# Mutating a nanobody against Cohnella Prp

The target is the ribosomal processing cysteine protease Prp from Cohnella.

Target sequence: MVTITIYRGRDDRIKRFSVTGHAMYDDPGKDIVCAGVSAITVGAVNAIEKLTGLVPEADMKSGWLSATAPQSEEAYRNDQVQLLLEGMIVGLESIVEQYRKHVKIKHALAKEGG

Starting nanobody, numbered sequentially along the chain: QVQLVQSGGGLVQAGGSLRLSCAASVRLSSINYMGWYRQAPGKQRELVADIIRSGVTYYADSGKGRFTISRDNAKNTVYLQMNRLKPEDTAVYYCHAYIQRNGPEDAWGQGTQVTVSS

Backbone model:
Amino acid sequence: MVTITIYRGRDDRIKRFSVTGHAMYDDPGKDIVCAGVSAITVGAVNAIEKLTGLVPEADMKSGWLSATAPQSEEAYRNDQVQLLLEGMIVGLESIVEQYRKHVKIKHALAKEGG
Amino acid sequence: QVQLVQSGGGLVQAGGSLRLSCAASVRLSSINYMGWYRQAPGKQRELVADIIRSGVTYYADSGKGRFTISRDNAKNTVYLQMNRLKPEDTAVYYCHAYIQRNGPEDAWGQGTQVTVSS
Repeated sequence: MVTITIYRGRDDRIKRFSVTGHAMYDDPGKDIVCAGVSAITVGAVNAIEKLTGLVPEADMKSGWLSATAPQSEEAYRNDQVQLLLEGMIVGLESIVEQYRKHVKIKHALAKEGG
Repeated sequence: QVQLVQSGGGLVQAGGSLRLSCAASVRLSSINYMGWYRQAPGKQRELVADIIRSGVTYYADSGKGRFTISRDNAKNTVYLQMNRLKPEDTAVYYCHAYIQRNGPEDAWGQGTQVTVSS
């Protein structure tokens, strides 16, 4: 099971996300899900940099992705980051709809301040 | 540490034009975004325009349609072309750069006075 966890603050803004669980090479459904999830999540991290200039703090450990939404003093830039992250979630929901046995999206309250 | 050197500015009649320049001590490709803020006497510093490394631009409402931000990567320089200037545009203009390579850093130019007389 691939699990995407979306961490939101009390203001409902996305603070970070994580992707956990691995595709097993002997599970073709999970392999397709991992490829799709990786494309969407890594794509979102790259889009945030290319389209806002801010680089998300990202970490890959034990084969998984964790990324923190970057912040700017300029509200418009923070809104762009949020839009791109919400777009990422929409893309992931399309994968969940087709591969319910292999992937889920989970929502949690962000630590520190929430 | 990134240094920003500004040039341009000065006194101009309303309806006139000015171009501000800001040269960086490093290649623009190493800077996440650059832009211009302004501060009139007794007011808070406000963003005017910026350009990110990819070339995407942003304009605050105060100068939208009149101001154009651009860059010359070979000269490590960012420009603000200000057209149809109004007395309300009178301020000190500051070049700004944001660099994230080794943690967030902000660099500021020395400031350039723009005065628009009626």

All structures and outcomes here are computed predictions, untested by experiment.

## 1. I52Q

How does predicted affinity change with I52Q?

Prediction: It falls.

The binder's I52, in CDR2, rests against target L51, T52 and G53, where a helix ends. With glutamine, the model cannot place the binder reliably. A longer, flexible, polar side chain may fit this spot poorly.

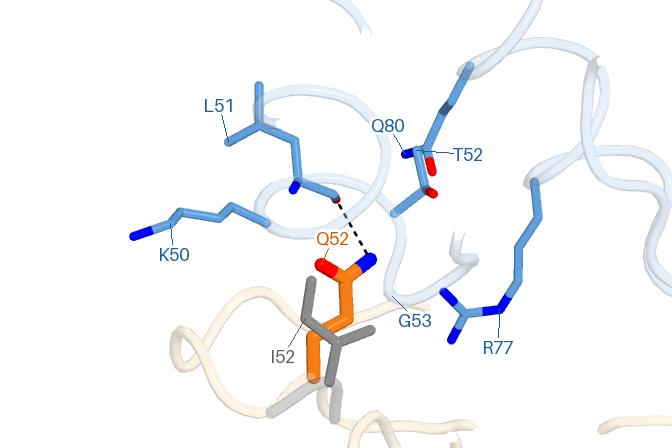
I52Q beside target L51, T52 and G53, with the old side chain gray, the new one orange and target residues blue. These views use one predicted model apiece and draw its polar contacts as dashes; the text goes by what most predictions agree on, which may be fewer bonds.

## 2. N32Q+Y33E+D50M+Y58K

Suppose the binder carried N32Q+Y33E+D50M+Y58K. What would happen to binding?

Prediction: It would probably weaken.

In CDR1, N32 hydrogen-bonds to target G53's backbone and Y33 lies against target R77. In CDR2, D50 forms a salt bridge with R77 and a hydrogen bond with target Y76, which Y58 also touches. The variant removes two rings and that salt bridge's acid, and its placement is uncertain. No single mutation can be blamed.

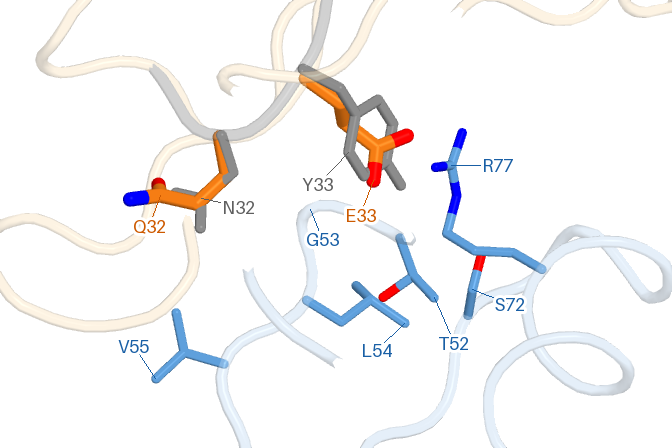
Y33E and N32Q overlaid on the earlier pose, near target G53 and R77.

## 3. V56M+Y58H

If V56M+Y58H were built, would it beat the current lead, still the starting design?

Prediction: Probably not; it would fall short.

The binder's V56, in CDR2, only grazes target K50 and L51, while Y58 meets target Y76. Methionine adds reach and histidine offers a smaller ring, but no dependable pose emerges to explain the decline.

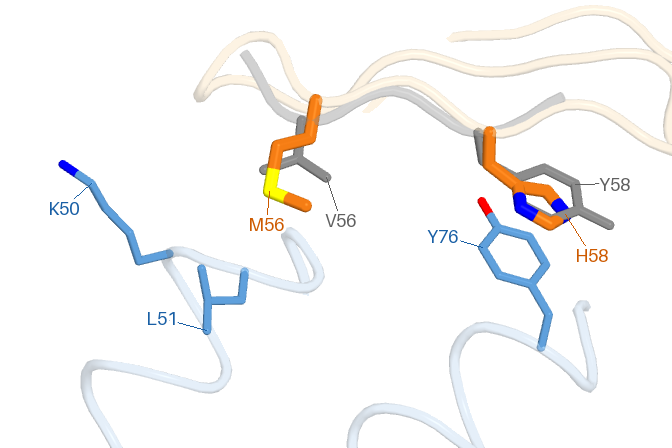
V56M and Y58H with target K50, L51 and Y76.

## 4. N32G

Where does N32G belong: stronger binder, weaker binder or no change?

Prediction: Weaker binder.

Glycine removes the side chain from a residue that hydrogen-bonds to target G53's backbone, and the docking becomes uncertain. Losing that bond or loosening CDR1 could be responsible.

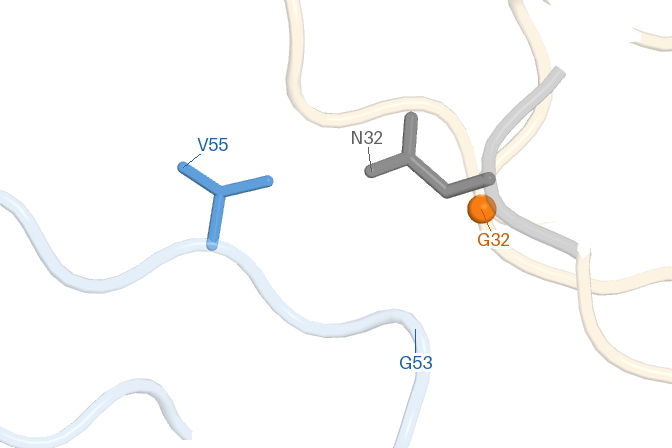
N32G near target G53 and V55.

## 5. D50G+Y58F

Is D50G+Y58F predicted to be the better binder?

Prediction: No, it is predicted worse.

Phenylalanine keeps a ring available for target Y76, but glycine cannot reproduce D50's bonds to target Y76 and R77. The pose is unresolved. The missing aspartate is a plausible cause, though not an isolated one.

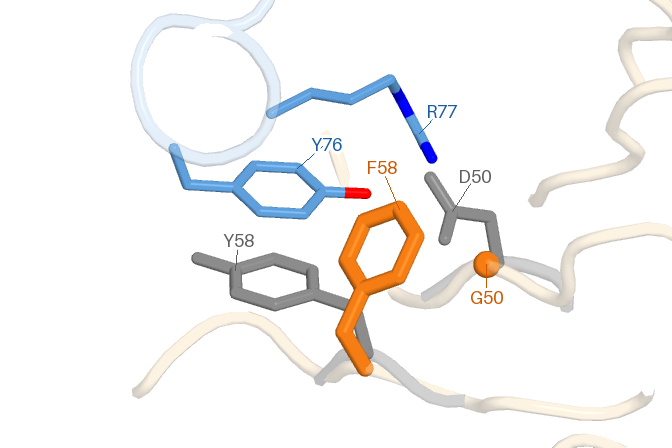
Y58F and D50G overlaid on the earlier pose, beside target Y76 and R77.

## 6. D50N+I52L+Y58L+Q100R

Does D50N+I52L+Y58L+Q100R help or hurt predicted binding?

Prediction: It hurts.

Asparagine removes the charge facing target R77, while the leucines reshape position 52 and replace the ring at 58. Arginine supplants CDR3's Q100, which touches target V55 and hydrogen-bonds to its backbone. Without a trustworthy pose, these effects cannot be separated.

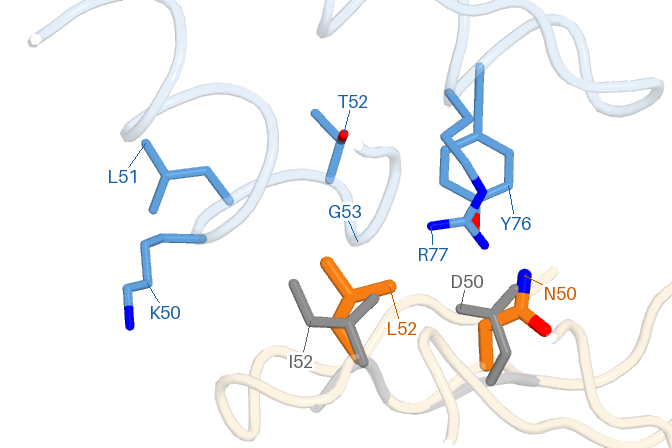
I52L and D50N overlaid on the earlier pose, near target L51, T52, G53, Y76 and R77.

## 7. Y58H+Y98F+I99V+D106N

What does Y58H+Y98F+I99V+D106N do to predicted affinity?

Prediction: It lowers it.

Two contacting tyrosines change: Y58, against target Y76, and CDR3's Y98, against target L54. I99 and D106, also in CDR3, have no lasting target contact. The variant's placement is unclear, leaving the cause open.

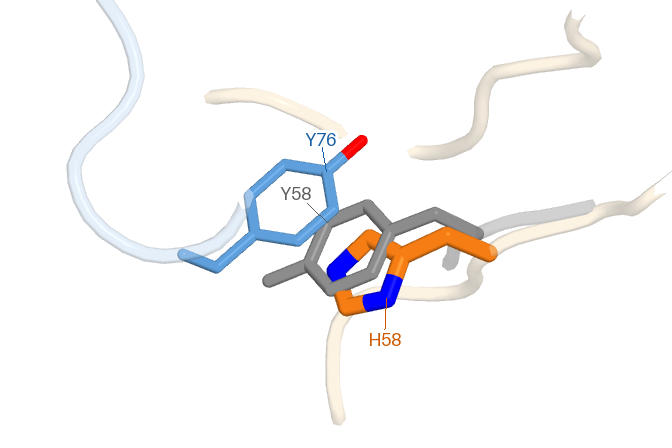
Y58H beside target Y76.

## 8. Y33F+D106N

Suppose Y33F+D106N were introduced. How would binding respond?

Prediction: It would likely improve.

The binder's F33 keeps tyrosine's contact with target R77 and adds one with target G53. Dropping the hydroxyl may let the ring settle closer to that loop. N106, like D106, makes no steady contact, but could contribute indirectly. Both mutations enter the current lead.

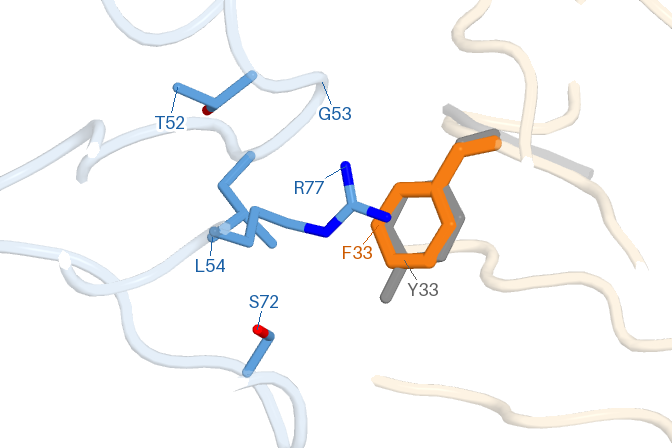
Y33F with target G53 and R77.

## 9. Y58H

Would a Y58H variant outbind the current lead?

Prediction: Most likely, yes.

Histidine at binder position 58 leans on target Y76 just as tyrosine does, so the contacts do not explain the gain. The smaller, polar ring may simply fit better. Y58H is carried forward, although it appears in two losing combinations on the starting design.

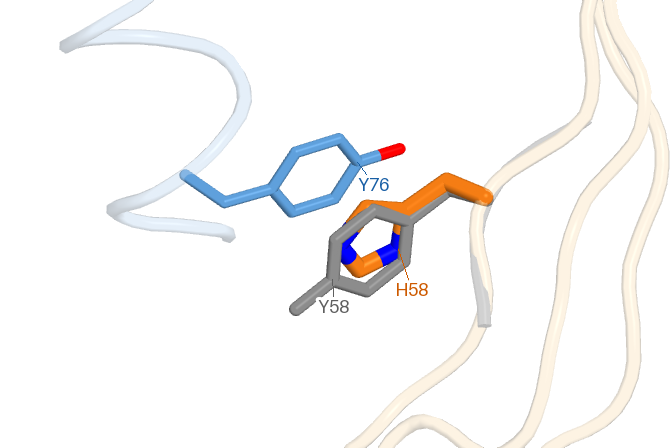
Y58H against target Y76.

## 10. F33Y+Y98F

Which bin takes F33Y+Y98F: stronger, weaker or unchanged?

Prediction: Much weaker.

A hydroxyl returns to the ring touching target G53 and R77, and one leaves the ring touching target L54. The model no longer settles on a pose. Y98F also features in unsuccessful variant 7, so its hydroxyl may matter, but reversing Y33F could contribute too.

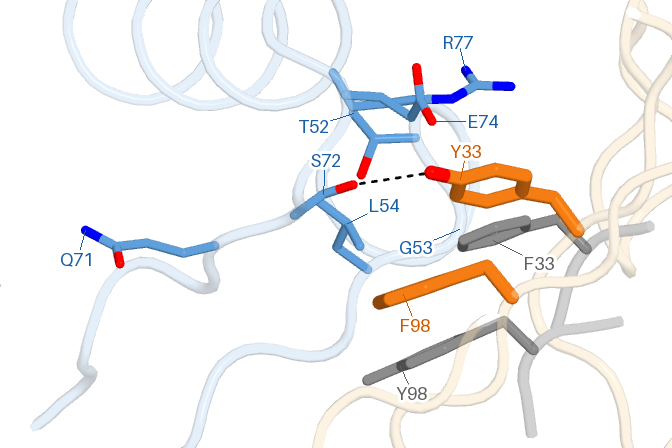
F33Y and Y98F near target G53, L54 and R77.

## 11. D50L+H58R

Is D50L+H58R predicted to bind better than the current lead?

Prediction: No, far worse.

Leucine cannot make D50's polar bonds to target Y76 and R77. Arginine replaces the ring beside Y76 and brings positive charge toward a patch that already has some. Either could explain the failure to dock convincingly.

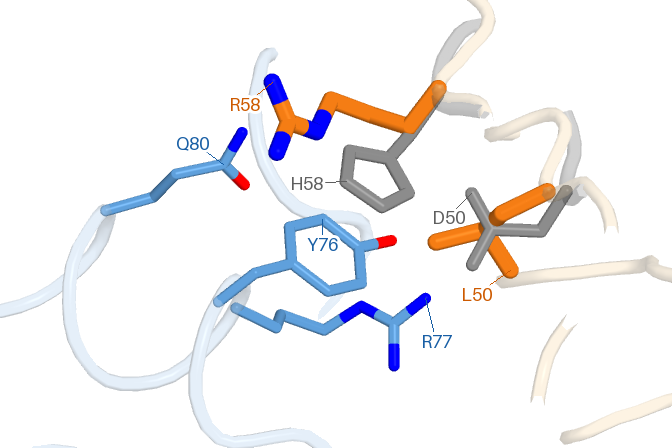
D50L and H58R overlaid on the earlier pose, near target Y76 and R77.

## 12. D50Y+V56I+H58F+Q100E

Is D50Y+V56I+H58F+Q100E expected to help or hurt?

Prediction: It hurts badly.

Bulky tyrosine replaces the acid paired with target R77, and the side chains near target L51 and Y76 grow. Glutamate lacks the amide hydrogens Q100 can offer target V55's backbone. No reliable pose shows which change matters most.

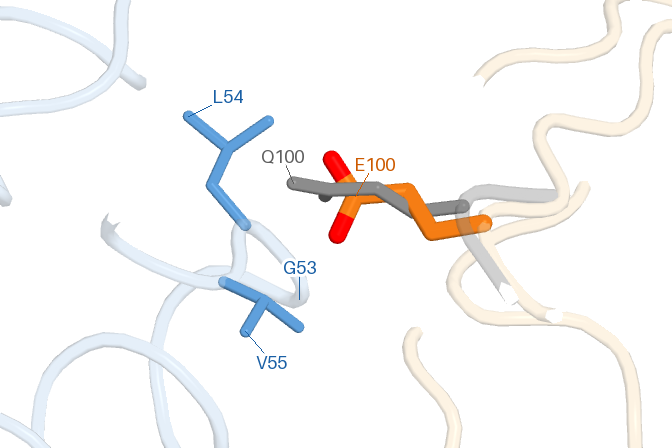
Q100E overlaid on the earlier pose, beside target G53, L54 and V55.

## 13. D50S+H58W

How does predicted affinity move with D50S+H58W?

Prediction: It falls sharply.

Serine can hydrogen-bond but cannot form a salt bridge with target R77, and tryptophan may crowd target Y76. The binding geometry is again uncertain. Every D50 replacement so far has lost, though always alongside other mutations.

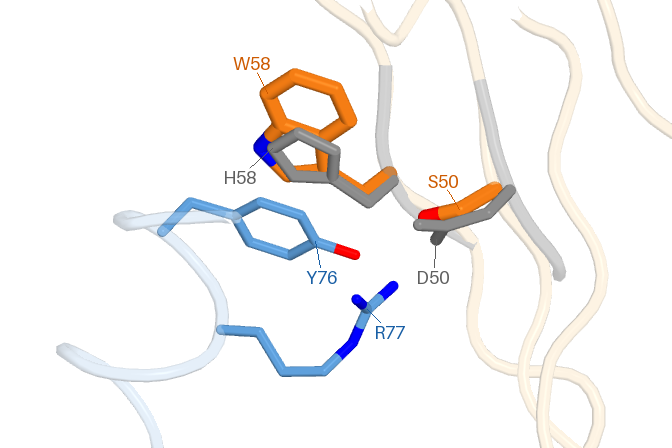
H58W and D50S overlaid on the earlier pose, beside target Y76 and R77.

## 14. H58F

Suppose H58F were made alone. What would become of binding?

Prediction: It would probably weaken.

Phenylalanine still touches target Y76, but the binder's Y98 loses its contact with target L54. The larger ring may shift the binder slightly, consistent with histidine also outperforming tyrosine here.

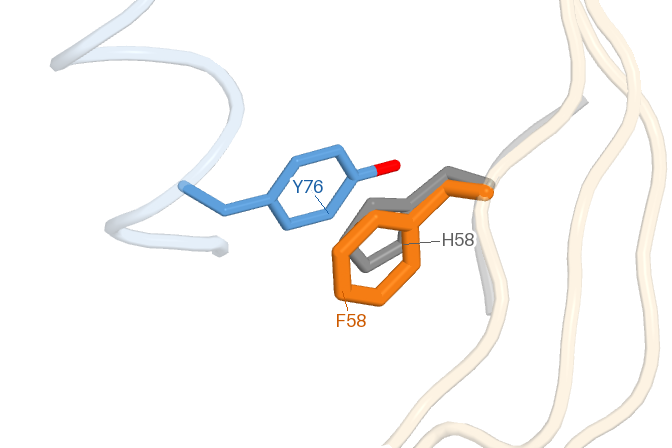
H58F beside target Y76.

## 15. I52T+S54D+V56M+P104T

Assuming I52T+S54D+V56M+P104T were built, would it beat the current lead?

Prediction: Most likely, yes.

In the current lead, I52 touches only target T52, and threonine preserves that contact. It shares isoleucine's branching near the backbone, which glutamine and leucine lack. CDR2's D54 stays against target K50 but loses serine's hydrogen bond to its backbone; the opposite charges may attract, though no salt bridge appears.

M56 rests on target L51, which valine only brushes, and the binder's N32 now also nestles against target G53. CDR3's T104, like proline, has no steady contact. All four mutations are kept and none can claim the credit, especially as V56M is also part of losing variant 3.

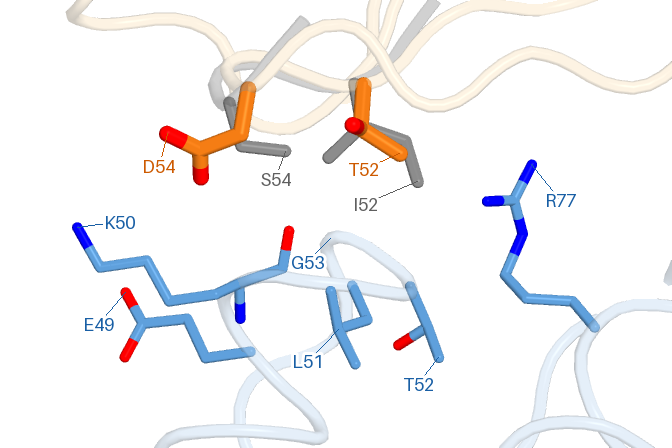
I52T and S54D near target K50, L51 and T52.

## 16. F33N

Does F33N sort as stronger, weaker or no change?

Prediction: Much weaker.

Asparagine gains a hydrogen bond to target T52's backbone but gives up the ring's contacts with target G53 and R77. The binder's N32 also loses its close fit against G53. One new hydrogen bond apparently cannot replace a broad aromatic surface.

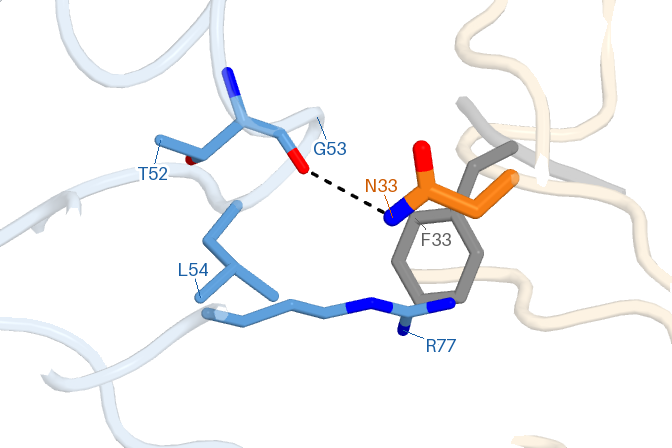
F33N among target T52, G53, L54 and R77.

## The resulting design

Variant 15 is the best overall, carrying Y33F+I52T+S54D+V56M+Y58H+P104T+D106N. It is predicted to bind far better than the starting design, with moderate confidence in the modelled interface.

Final sequence: QVQLVQSGGGLVQAGGSLRLSCAASVRLSSINFMGWYRQAPGKQRELVADITRDGMTHYADSGKGRFTISRDNAKNTVYLQMNRLKPEDTAVYYCHAYIQRNGTENAWGQGTQVTVSS

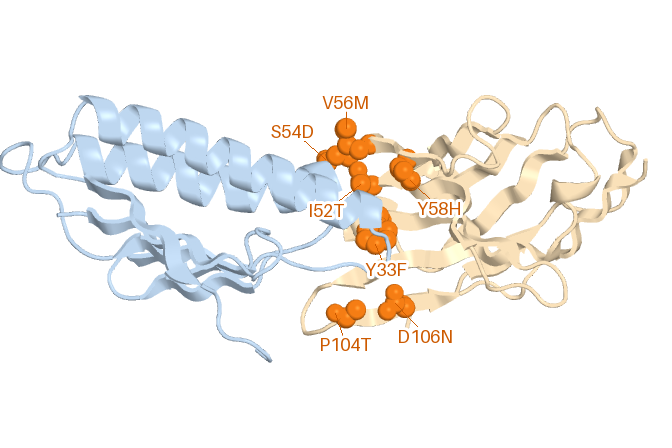
The final complex, with the target pale blue, the binder pale orange and side chains that differ from the start as orange spheres.

## What the predictions favor

Around target Y76 and R77, the predictions favor aspartate at binder position 50, phenylalanine at 33 and the small histidine ring at 58. Framework Y37 and L47, never varied, add contacts with target E74 and Y76.

Along target E49 to V55, they favor keeping the amides N32 and Q100 for backbone hydrogen bonds, and Y98 against target L54. The unvaried R53 supplies a salt bridge to target E49. Compact T52, acidic D54 and long, hydrophobic M56 on the binder are supported only as a group, together with T104.

The clearest things to avoid are asparagine at 33, glycine at 32, glutamine at 52 and phenylalanine at 58, each predicted to weaken binding on its own. Replacing D50, Y98 or Q100 also looks risky, although that evidence comes only from combined mutations.